# Nanobody design against a formylmethanofuran dehydrogenase subunit E domain

The target is a formylmethanofuran dehydrogenase subunit E domain-containing protein from Sutterellaceae.

Target sequence: MTNAEEIRVTENGGKTITVITLNDCETYHGLKRCGGLALCFRMMKYALDRLVPEGEVAQRKLITLKTAFPGPGITDSAELIGRCVTRNRFMALPSEDICAPECIFGKLYFEIGYGNKVMKLTAVDGIVSPDFLAAGRKFYTGTANEKETETWIDFKGRLYDAVLSSNIENLFKIEY

Starting nanobody, numbered sequentially along the chain: EVQLVESGGGLVQAGGSLRLSCVASGITYGFLSMAWYRQPPGNERDWVATIYGKHTRYADSVKGRFTVSRDNAKNTLYLQMNSLEPEDTATYYCWDYGRVIWGQGTLVTVSS

In silico complex, binder last:
Amino acid sequence: MTNAEEIRVTENGGKTITVITLNDCETYHGLKRCGGLALCFRMMKYALDRLVPEGEVAQRKLITLKTAFPGPGITDSAELIGRCVTRNRFMALPSEDICAPECIFGKLYFEIGYGNKVMKLTAVDGIVSPDFLAAGRKFYTGTANEKETETWIDFKGRLYDAVLSSNIENLFKIEY
Amino acid sequence: EVQLVESGGGLVQAGGSLRLSCVASGITYGFLSMAWYRQPPGNERDWVATIYGKHTRYADSVKGRFTVSRDNAKNTLYLQMNSLEPEDTATYYCWDYGRVIWGQGTLVTVSS
Repeated sequence: MTNAEEIRVTENGGKTITVITLNDCETYHGLKRCGGLALCFRMMKYALDRLVPEGEVAQRKLITLKTAFPGPGITDSAELIGRCVTRNRFMALPSEDICAPECIFGKLYFEIGYGNKVMKLTAVDGIVSPDFLAAGRKFYTGTANEKETETWIDFKGRLYDAVLSSNIENLFKIEY
Repeated sequence: EVQLVESGGGLVQAGGSLRLSCVASGITYGFLSMAWYRQPPGNERDWVATIYGKHTRYADSVKGRFTVSRDNAKNTLYLQMNSLEPEDTATYYCWDYGRVIWGQGTLVTVSS
């Protein structure tokens, strides 16, 4: 295993530092190799590295996520990293005017905030297929049979691998 | 707009049981992913249990005592709470991941 990326956060001005890895997000979520987990972790790392002032540890209370795609992997990762769900810093965006690819839980558009700074991330076209969408819906509604579940596991693992092997700037149009 | 309405809270003695329900209004294609959270008096909201697909997941403090389930035909999420302890006293909220909404909450009080 190579060195894993880490997100460092504090709730008490740096007196206590919580270190969060993608593996921690997977453990919290209860399933491994989920594309949404990898996506949220890597977007958060990318954003916080650029939005948090140099030499500072990210203050957890300043982290926000607004999105048109609140899938459970996105949500659980944001909760673990920033306590965004339990502290009301996770917000849904209305999707009607958002130009981004459609997926299982909405449009793949994200706004990661740190205090008054915001990074906007819009997924590139073609990041997921219609077959990906269909398989995921069967899984999340609990109607997938064994073969359909295996199909979904393969799709989410391929997305997971693509997210980990790609530069975030190749997966998203980024504005900040 | 979709609303979540919890019910089934109340006063119960330690060791007792309650079943909470969360009914989703509106026409949706069932629950994709749902969770229960709770807020003890004077404290912050804590995660309790999650259900997505065929999978359930529980906070350590409730494992073996609580069971989350759903009935998609009724758009209803359940939390069966057994062997209740005074520290389970809280307002219980359901959470819809996909819609990013909370229910109104239902109060559970567990007396010694």

All structures and binding effects here are computed predictions, not measurements.

## CDR2 and CDR3 at the target's His29 and Phe90

Step 1 puts methionine in place of Tyr52 and isoleucine in place of Arg57, both in the binder's CDR2. Tyr52 hydrogen-bonds to the target's His29 backbone and lies against His29, Leu31 and Tyr140. Arg57 bonds to the target's backbone at Tyr28 and His29 and forms a salt bridge with Asp76.

The bottom line is much poorer predicted binding. No reliable pose emerges, perhaps because these nonpolar side chains cannot replace the polar links.

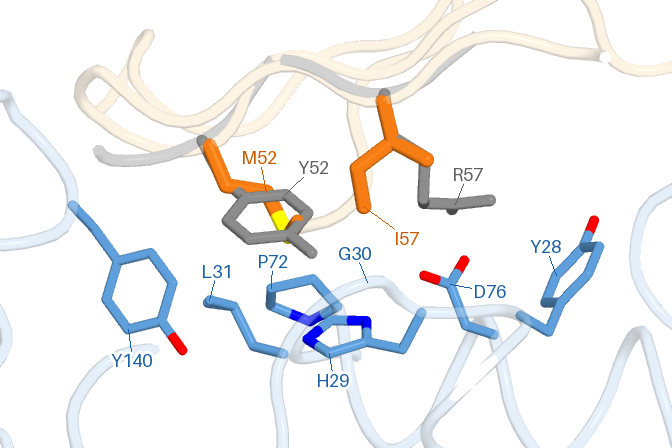
Met52 and Ile57, laid onto the parent's pose near the target's His29, Asp76 and Tyr140, with old side chains gray, new ones orange and target residues blue. Here and below, any dashes link polar atoms that lie close in one sampled model; some don't hold up in repeat predictions, and the text doesn't count them.

Step 2 tries isoleucine in place of Val100, a CDR3 residue resting on the target's Pro70, Phe90, Met91 and Ala92.

This change seems to hurt predicted binding. Ile100 keeps the same partners, and the binder's Tyr37 gains the target's Val85, so the contacts do not explain the loss. Room for an extra carbon may be limited.

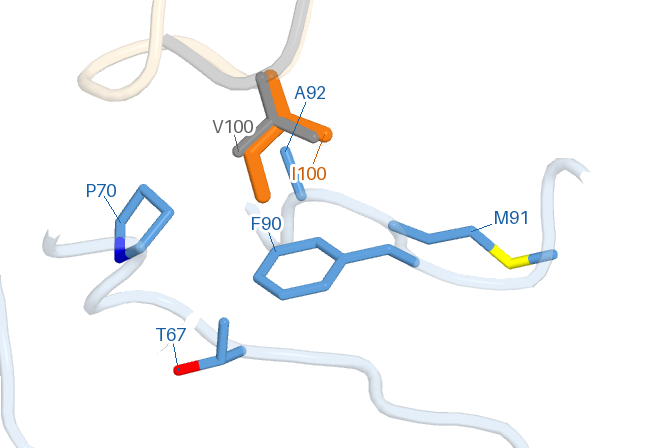
Isoleucine in place of Val100, beside the target's Pro70, Phe90, Met91 and Ala92.

Step 3 combines leucine in place of Phe31, histidine in place of Arg57, leucine in place of Trp95 and phenylalanine in place of Arg99. Phe31, in CDR1, grazes the target's Tyr140 and Thr141, while Arg57 links to its Tyr28, His29 and Asp76. In CDR3, Trp95 covers the target's Val85 and Arg99 brushes Ala92.

Carrying these changes, the binder is predicted to bind far worse than the parent sequence. Its placement becomes uncertain. Losing arginine's reach or tryptophan's broad face could matter, but neither is isolated here.

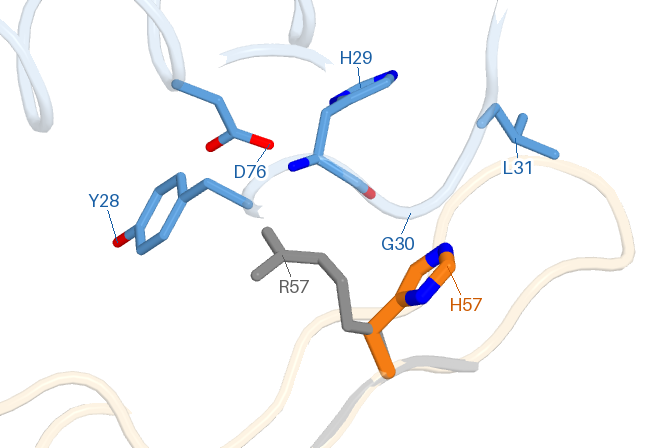
Histidine in place of Arg57, laid onto the parent's pose near the target's Tyr28, His29 and Asp76.

## CDR1 and CDR3 around the target's Pro72

Step 4 puts glycine in place of Tyr29 and alanine in place of Ser33, both in CDR1. Tyr29 has no lasting contact with the target, and Ser33 sits against its Pro72.

The variant's affinity is estimated to be far higher than that of the parent sequence, and both changes are carried forward. Ala33 meets the target's Pro72 and Phe105, the binder's Tyr52 gains the target's Phe139, and Gly29 makes no steady contact. A methyl group may suit these nonpolar rings better than a hydroxyl, or glycine may let the loop settle differently.

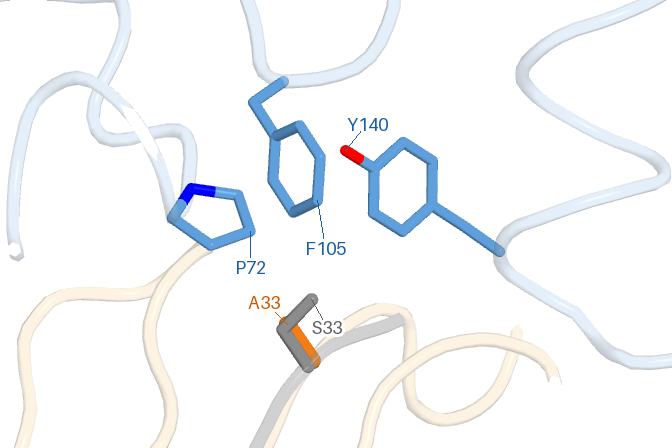
Alanine in place of Ser33, near the target's Pro72, Phe105 and Tyr140.

Step 5 tests serine in place of Tyr97. This CDR3 tyrosine lies on the target's Pro72 and Thr75 and hydrogen-bonds to Asp76.

Should this change be made, recognition of the target is expected to deteriorate sharply. Ser97 bonds to the target's Pro70 backbone instead, and the binder's Tyr37 picks up the target's Val85. Serine is probably too short to cover the helix and reach its aspartate.

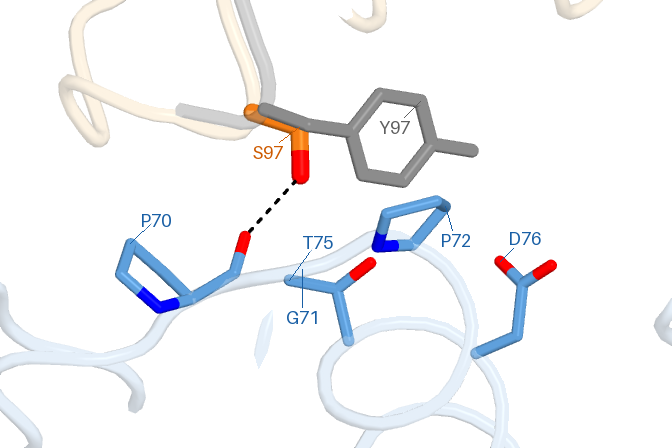
Serine in place of Tyr97, with the target's Pro70, Pro72, Thr75 and Asp76.

Step 6 introduces asparagine in place of both Gly53 and Arg57, phenylalanine in place of Tyr97 and leucine in place of Val100. Gly53 skims the target's Phe139, Tyr140 and Gly142, and Arg57 bonds to its Tyr28 and His29 backbone. Tyr97 bonds to the target's Asp76, while Val100 contacts its Pro70, Phe90 and Ala92.

The predicted result is much poorer binding, with no dependable pose. Lost hydrogen bonds and added bulk are both plausible causes.

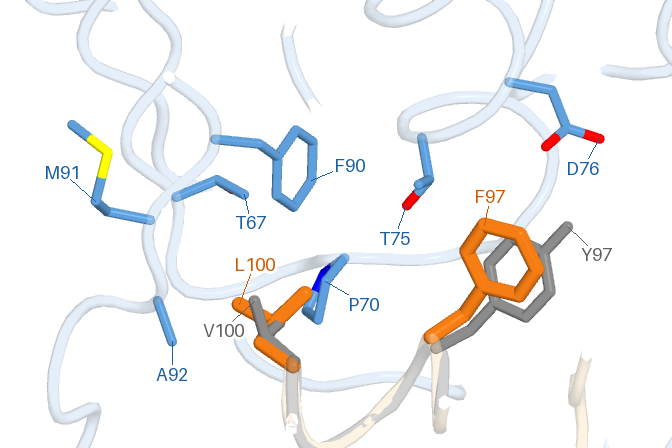
Phe97 and Leu100, laid onto the parent's pose near the target's Pro70, Asp76 and Phe90.

## CDR2 and its neighbors at the target's His29 and Tyr140

Step 7 puts glutamate in place of Lys54 and aspartate in place of Arg57. Lys54 hydrogen-bonds to the target's Ala144 backbone. Arg57 bonds to the target's Tyr28 and His29 backbone and leans on His29 and Gly30.

In the prediction, the pair seems to hurt binding badly. Glu54 only brushes the target's Gly142, and Asp57 only grazes its Tyr28, His29 and Gly30. Carboxylates cannot donate hydrogen bonds to backbone carbonyls, and the target's Asp76 may repel Asp57.

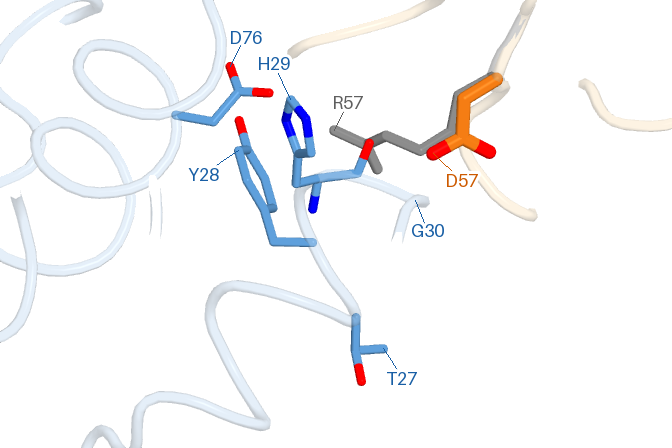
Aspartate in place of Arg57, near the target's Tyr28, His29, Gly30 and Asp76.

Step 8 pairs asparagine in place of His55 with phenylalanine in place of Tyr97. His55, in CDR2, rests on the target's Leu31, and Tyr97 spans its Pro72, Thr75 and Asp76.

With this pair, the binder is modelled to bind far worse than the parent sequence. Asn55 loses the target's Leu31 and hardly reaches Phe139. Phe97 keeps the target's Pro72 and Thr75 but has no hydroxyl for Asp76. Either loss could be responsible.

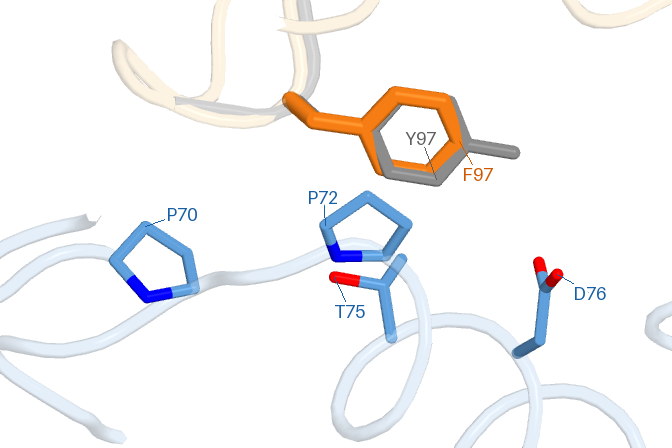
Phenylalanine in place of Tyr97, beside the target's Pro72, Thr75 and Asp76.

Step 9 brings phenylalanine in place of Leu32, asparagine in place of Tyr52, tyrosine in place of His55 and tryptophan in place of Arg57. Leu32, in CDR1, contacts the target's Phe105 and Tyr140. Tyr52 bonds to the target's His29 and touches Leu31, Pro72, Phe139 and Tyr140. His55 meets the target's Leu31, and Arg57 holds its Tyr28 and His29 backbone.

Estimated affinity falls far below that of the parent sequence, and the binder adopts a different pose. Phe32 meets the target's Ile104, Phe105 and Thr141, Asn52 bonds to its Pro70 backbone, Tyr55 to its Tyr28 and Asp76, and Trp57 moves to its Val85 and Phe90. These new contacts apparently cannot replace the original CDR2 arrangement.

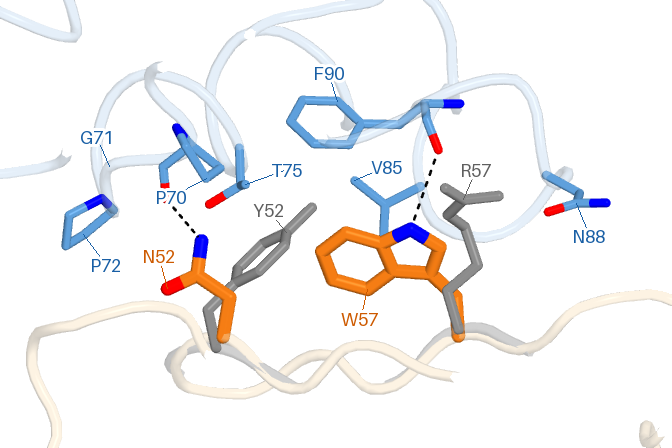
Asn52 and Trp57, with the old binder laid onto the new pose, near the target's Pro70, Val85 and Phe90.

Step 10 tries glutamate in place of Tyr52 alone, the residue lying among the target's His29, Leu31, Pro72, Phe139 and Tyr140.

With this change, recognition of the target is predicted to improve, and it joins the parent sequence. Glu52 rests on the target's Pro72 and Tyr140 and hydrogen-bonds to Tyr140. The binder's Arg45, Lys54 and Arg57 gain contact with the target's Thr86, Gly142 and Leu31 respectively, while backbone bonds to its Ala144 and Tyr28 disappear. A carboxylate accepting a bond from the tyrosine hydroxyl may be worth more than the old ring's broader coverage.

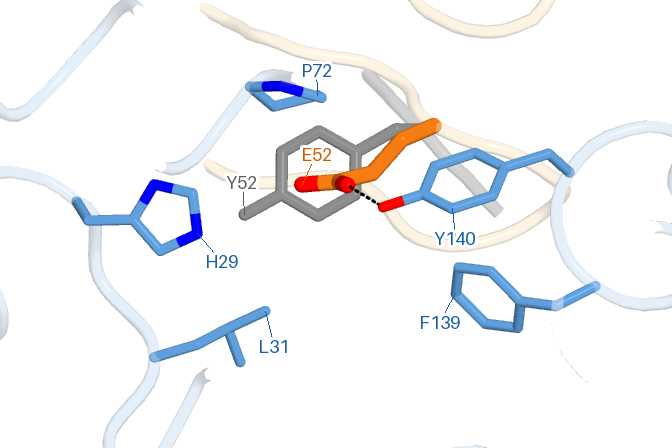
Glutamate in place of Tyr52, among the target's His29, Pro72, Phe139 and Tyr140.

Step 11 puts tyrosine in place of each of Phe31, Leu32 and Glu52, and aspartate in place of Gly53. Phe31 skims the target's Tyr140, Leu32 contacts its Phe105 and Tyr140, Glu52 bonds to its Tyr140, and Gly53 lightly touches its Phe139, Tyr140 and Gly142.

Overall, computed binding is much poorer, and no convincing pose forms. Earlier designs dock with Tyr52, so that reversal alone is an unlikely explanation. Together, the larger side chains may crowd the target's Tyr140.

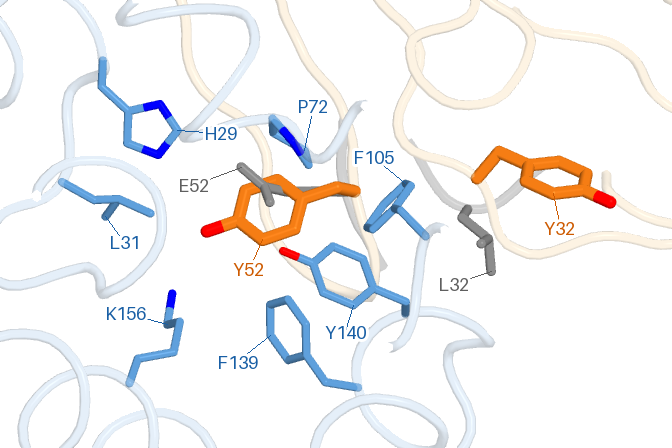
Tyr52 and Tyr32, laid onto the parent's pose near the target's Phe105, Phe139 and Tyr140.

## CDR3 and CDR2 at the target's Val85, Leu31 and Phe90

Step 12 tests alanine in place of Trp95, whose ring covers the target's Thr75 and Val85.

The change seems to hurt predicted binding severely. Ala95 makes no lasting target contact, suggesting that a large side chain is needed to fill this space.

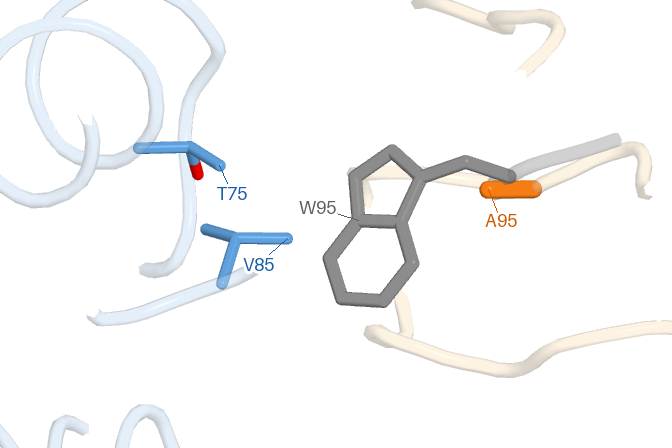
Alanine in place of Trp95, facing the target's Thr75 and Val85.

Step 13 puts lysine in place of Arg57. In the current parent sequence, the arginine bonds to the target's His29 backbone, lies along His29, Gly30 and Leu31, and forms a salt bridge with Asp76.

Carrying lysine, the binder is expected to bind worse than the parent sequence. Lys57 keeps the salt bridge and bonds to the target's His29 but loses Gly30 and Leu31, while the binder's Glu44 gains packing against the target's Arg87. Charge alone appears insufficient, and arginine's flat guanidinium group probably fits this loop better.

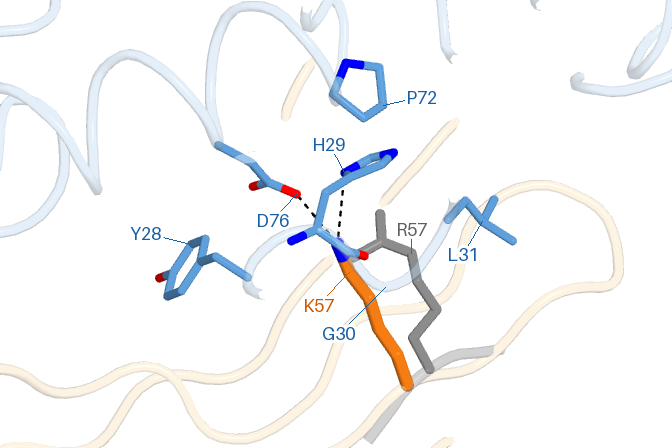
Lysine in place of Arg57, with the target's His29, Gly30, Leu31 and Asp76.

Step 14 tries tyrosine in place of His55, which now touches the target's Leu31 and Phe139.

The variant's affinity is estimated to be close to that of the parent sequence, which stays unchanged. Tyr55 keeps the same partners, so either ring seems able to cover this nonpolar patch.

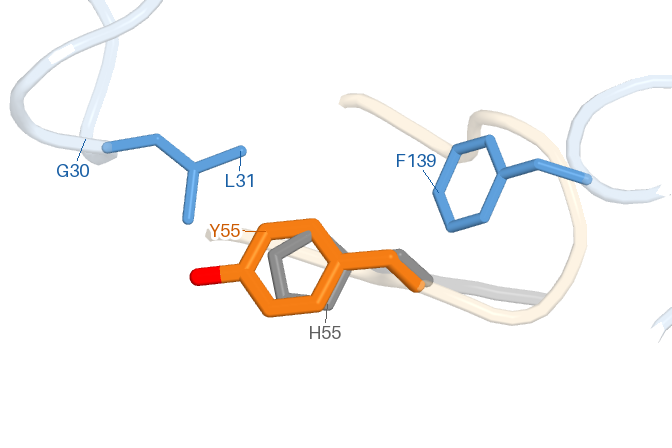
Tyrosine in place of His55, beside the target's Leu31 and Phe139.

Step 15 places tyrosine in place of Val100, against the target's Pro70, Phe90, Met91 and Ala92.

Should this change be made, predicted recognition deteriorates greatly. Tyr100 gains a bond to the target's Phe90 backbone but loses Pro70. Elsewhere, the binder gains packing on the target's Pro72 and Arg87, while its Lys54 and Arg57 lose packing on the target's Gly142 and Leu31. The bulky ring may shift the whole binder.

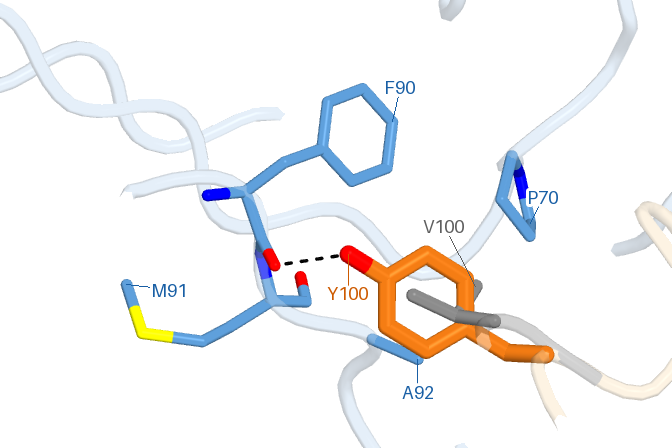
Tyrosine in place of Val100, near the target's Pro70, Phe90, Met91 and Ala92.

Step 16 combines serine in place of Lys54, isoleucine in place of His55, lysine in place of Gly98 and alanine in place of Val100. Lys54 bonds to the target's Gly142 backbone, and His55 contacts its Leu31 and Phe139. In CDR3, Gly98 grazes the target's Pro70 and Phe105, and Val100 rests on its Pro70, Phe90, Met91 and Ala92.

The bottom line is improved predicted binding, and all four changes are kept. Ser54 only brushes the target's Phe139 and Thr149, Ile55 adds its Ile153, Lys98 lies against its Phe105, and Ala100 retains its Phe90 and Ala92. The binder's Leu32 gains the target's Ile104, while the binder's Arg70 loses a bond to the target's Tyr140 backbone. Wider nonpolar contact and less bulk at position 100 may both help, though no change is isolated.

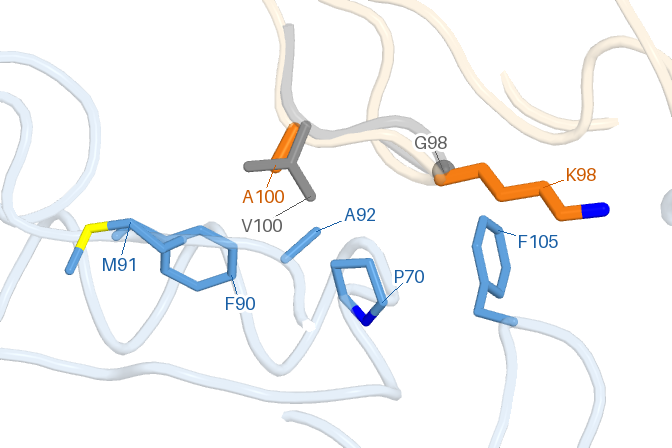
Alanine in place of Val100 and lysine in place of Gly98, near the target's Phe90, Ala92 and Phe105.

## The interface as a whole

The best design carries the changes from steps 4, 10 and 16. It has a confidently modelled interface and is predicted to bind far better than the starting nanobody.

Final sequence: EVQLVESGGGLVQAGGSLRLSCVASGITGGFLAMAWYRQPPGNERDWVATIEGSITRYADSVKGRFTVSRDNAKNTLYLQMNSLEPEDTATYYCWDYKRAIWGQGTLVTVSS

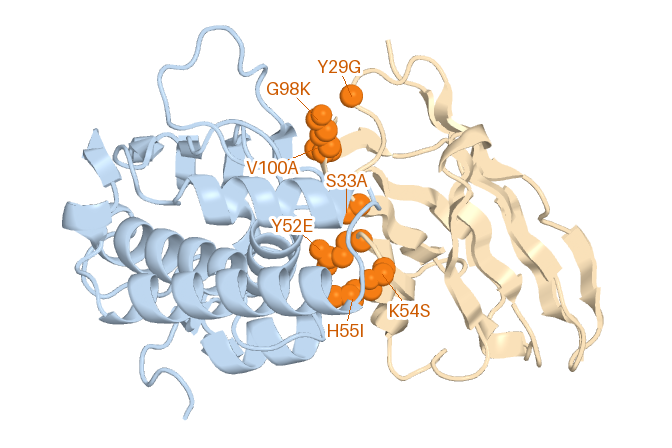
The final complex, with the target pale blue, the binder pale orange and side chains that differ from the start shown as orange spheres.

The predictions favor a binder with Arg57 along the target's His29 loop and Asp76, Tyr97 reaching from the target's Pro72 to Asp76, and Trp95 covering its Thr75, Val85 and Phe90. Each loses ground when replaced alone. At binder position 52, glutamate bonding to the target's Tyr140 is preferred over tyrosine.

Around these, the favored design uses nonpolar contacts: Leu32, Ala33 and the chain of Lys98 at the target's Phe105, and Ile55 at its Leu31, Phe139 and Ile153. Evidence for these comes from combined changes. The framework adds Tyr37, Glu44, Arg45 and Trp102 along the target's Val85 to Asn88, none of them varied here.

The predictions argue against anything larger than valine at binder position 100, against shrinking Trp95 or Tyr97, and against replacing Arg57, even with lysine. More tentatively, they disfavor adding bulk at binder positions 32 and 53, beside the target's Tyr140.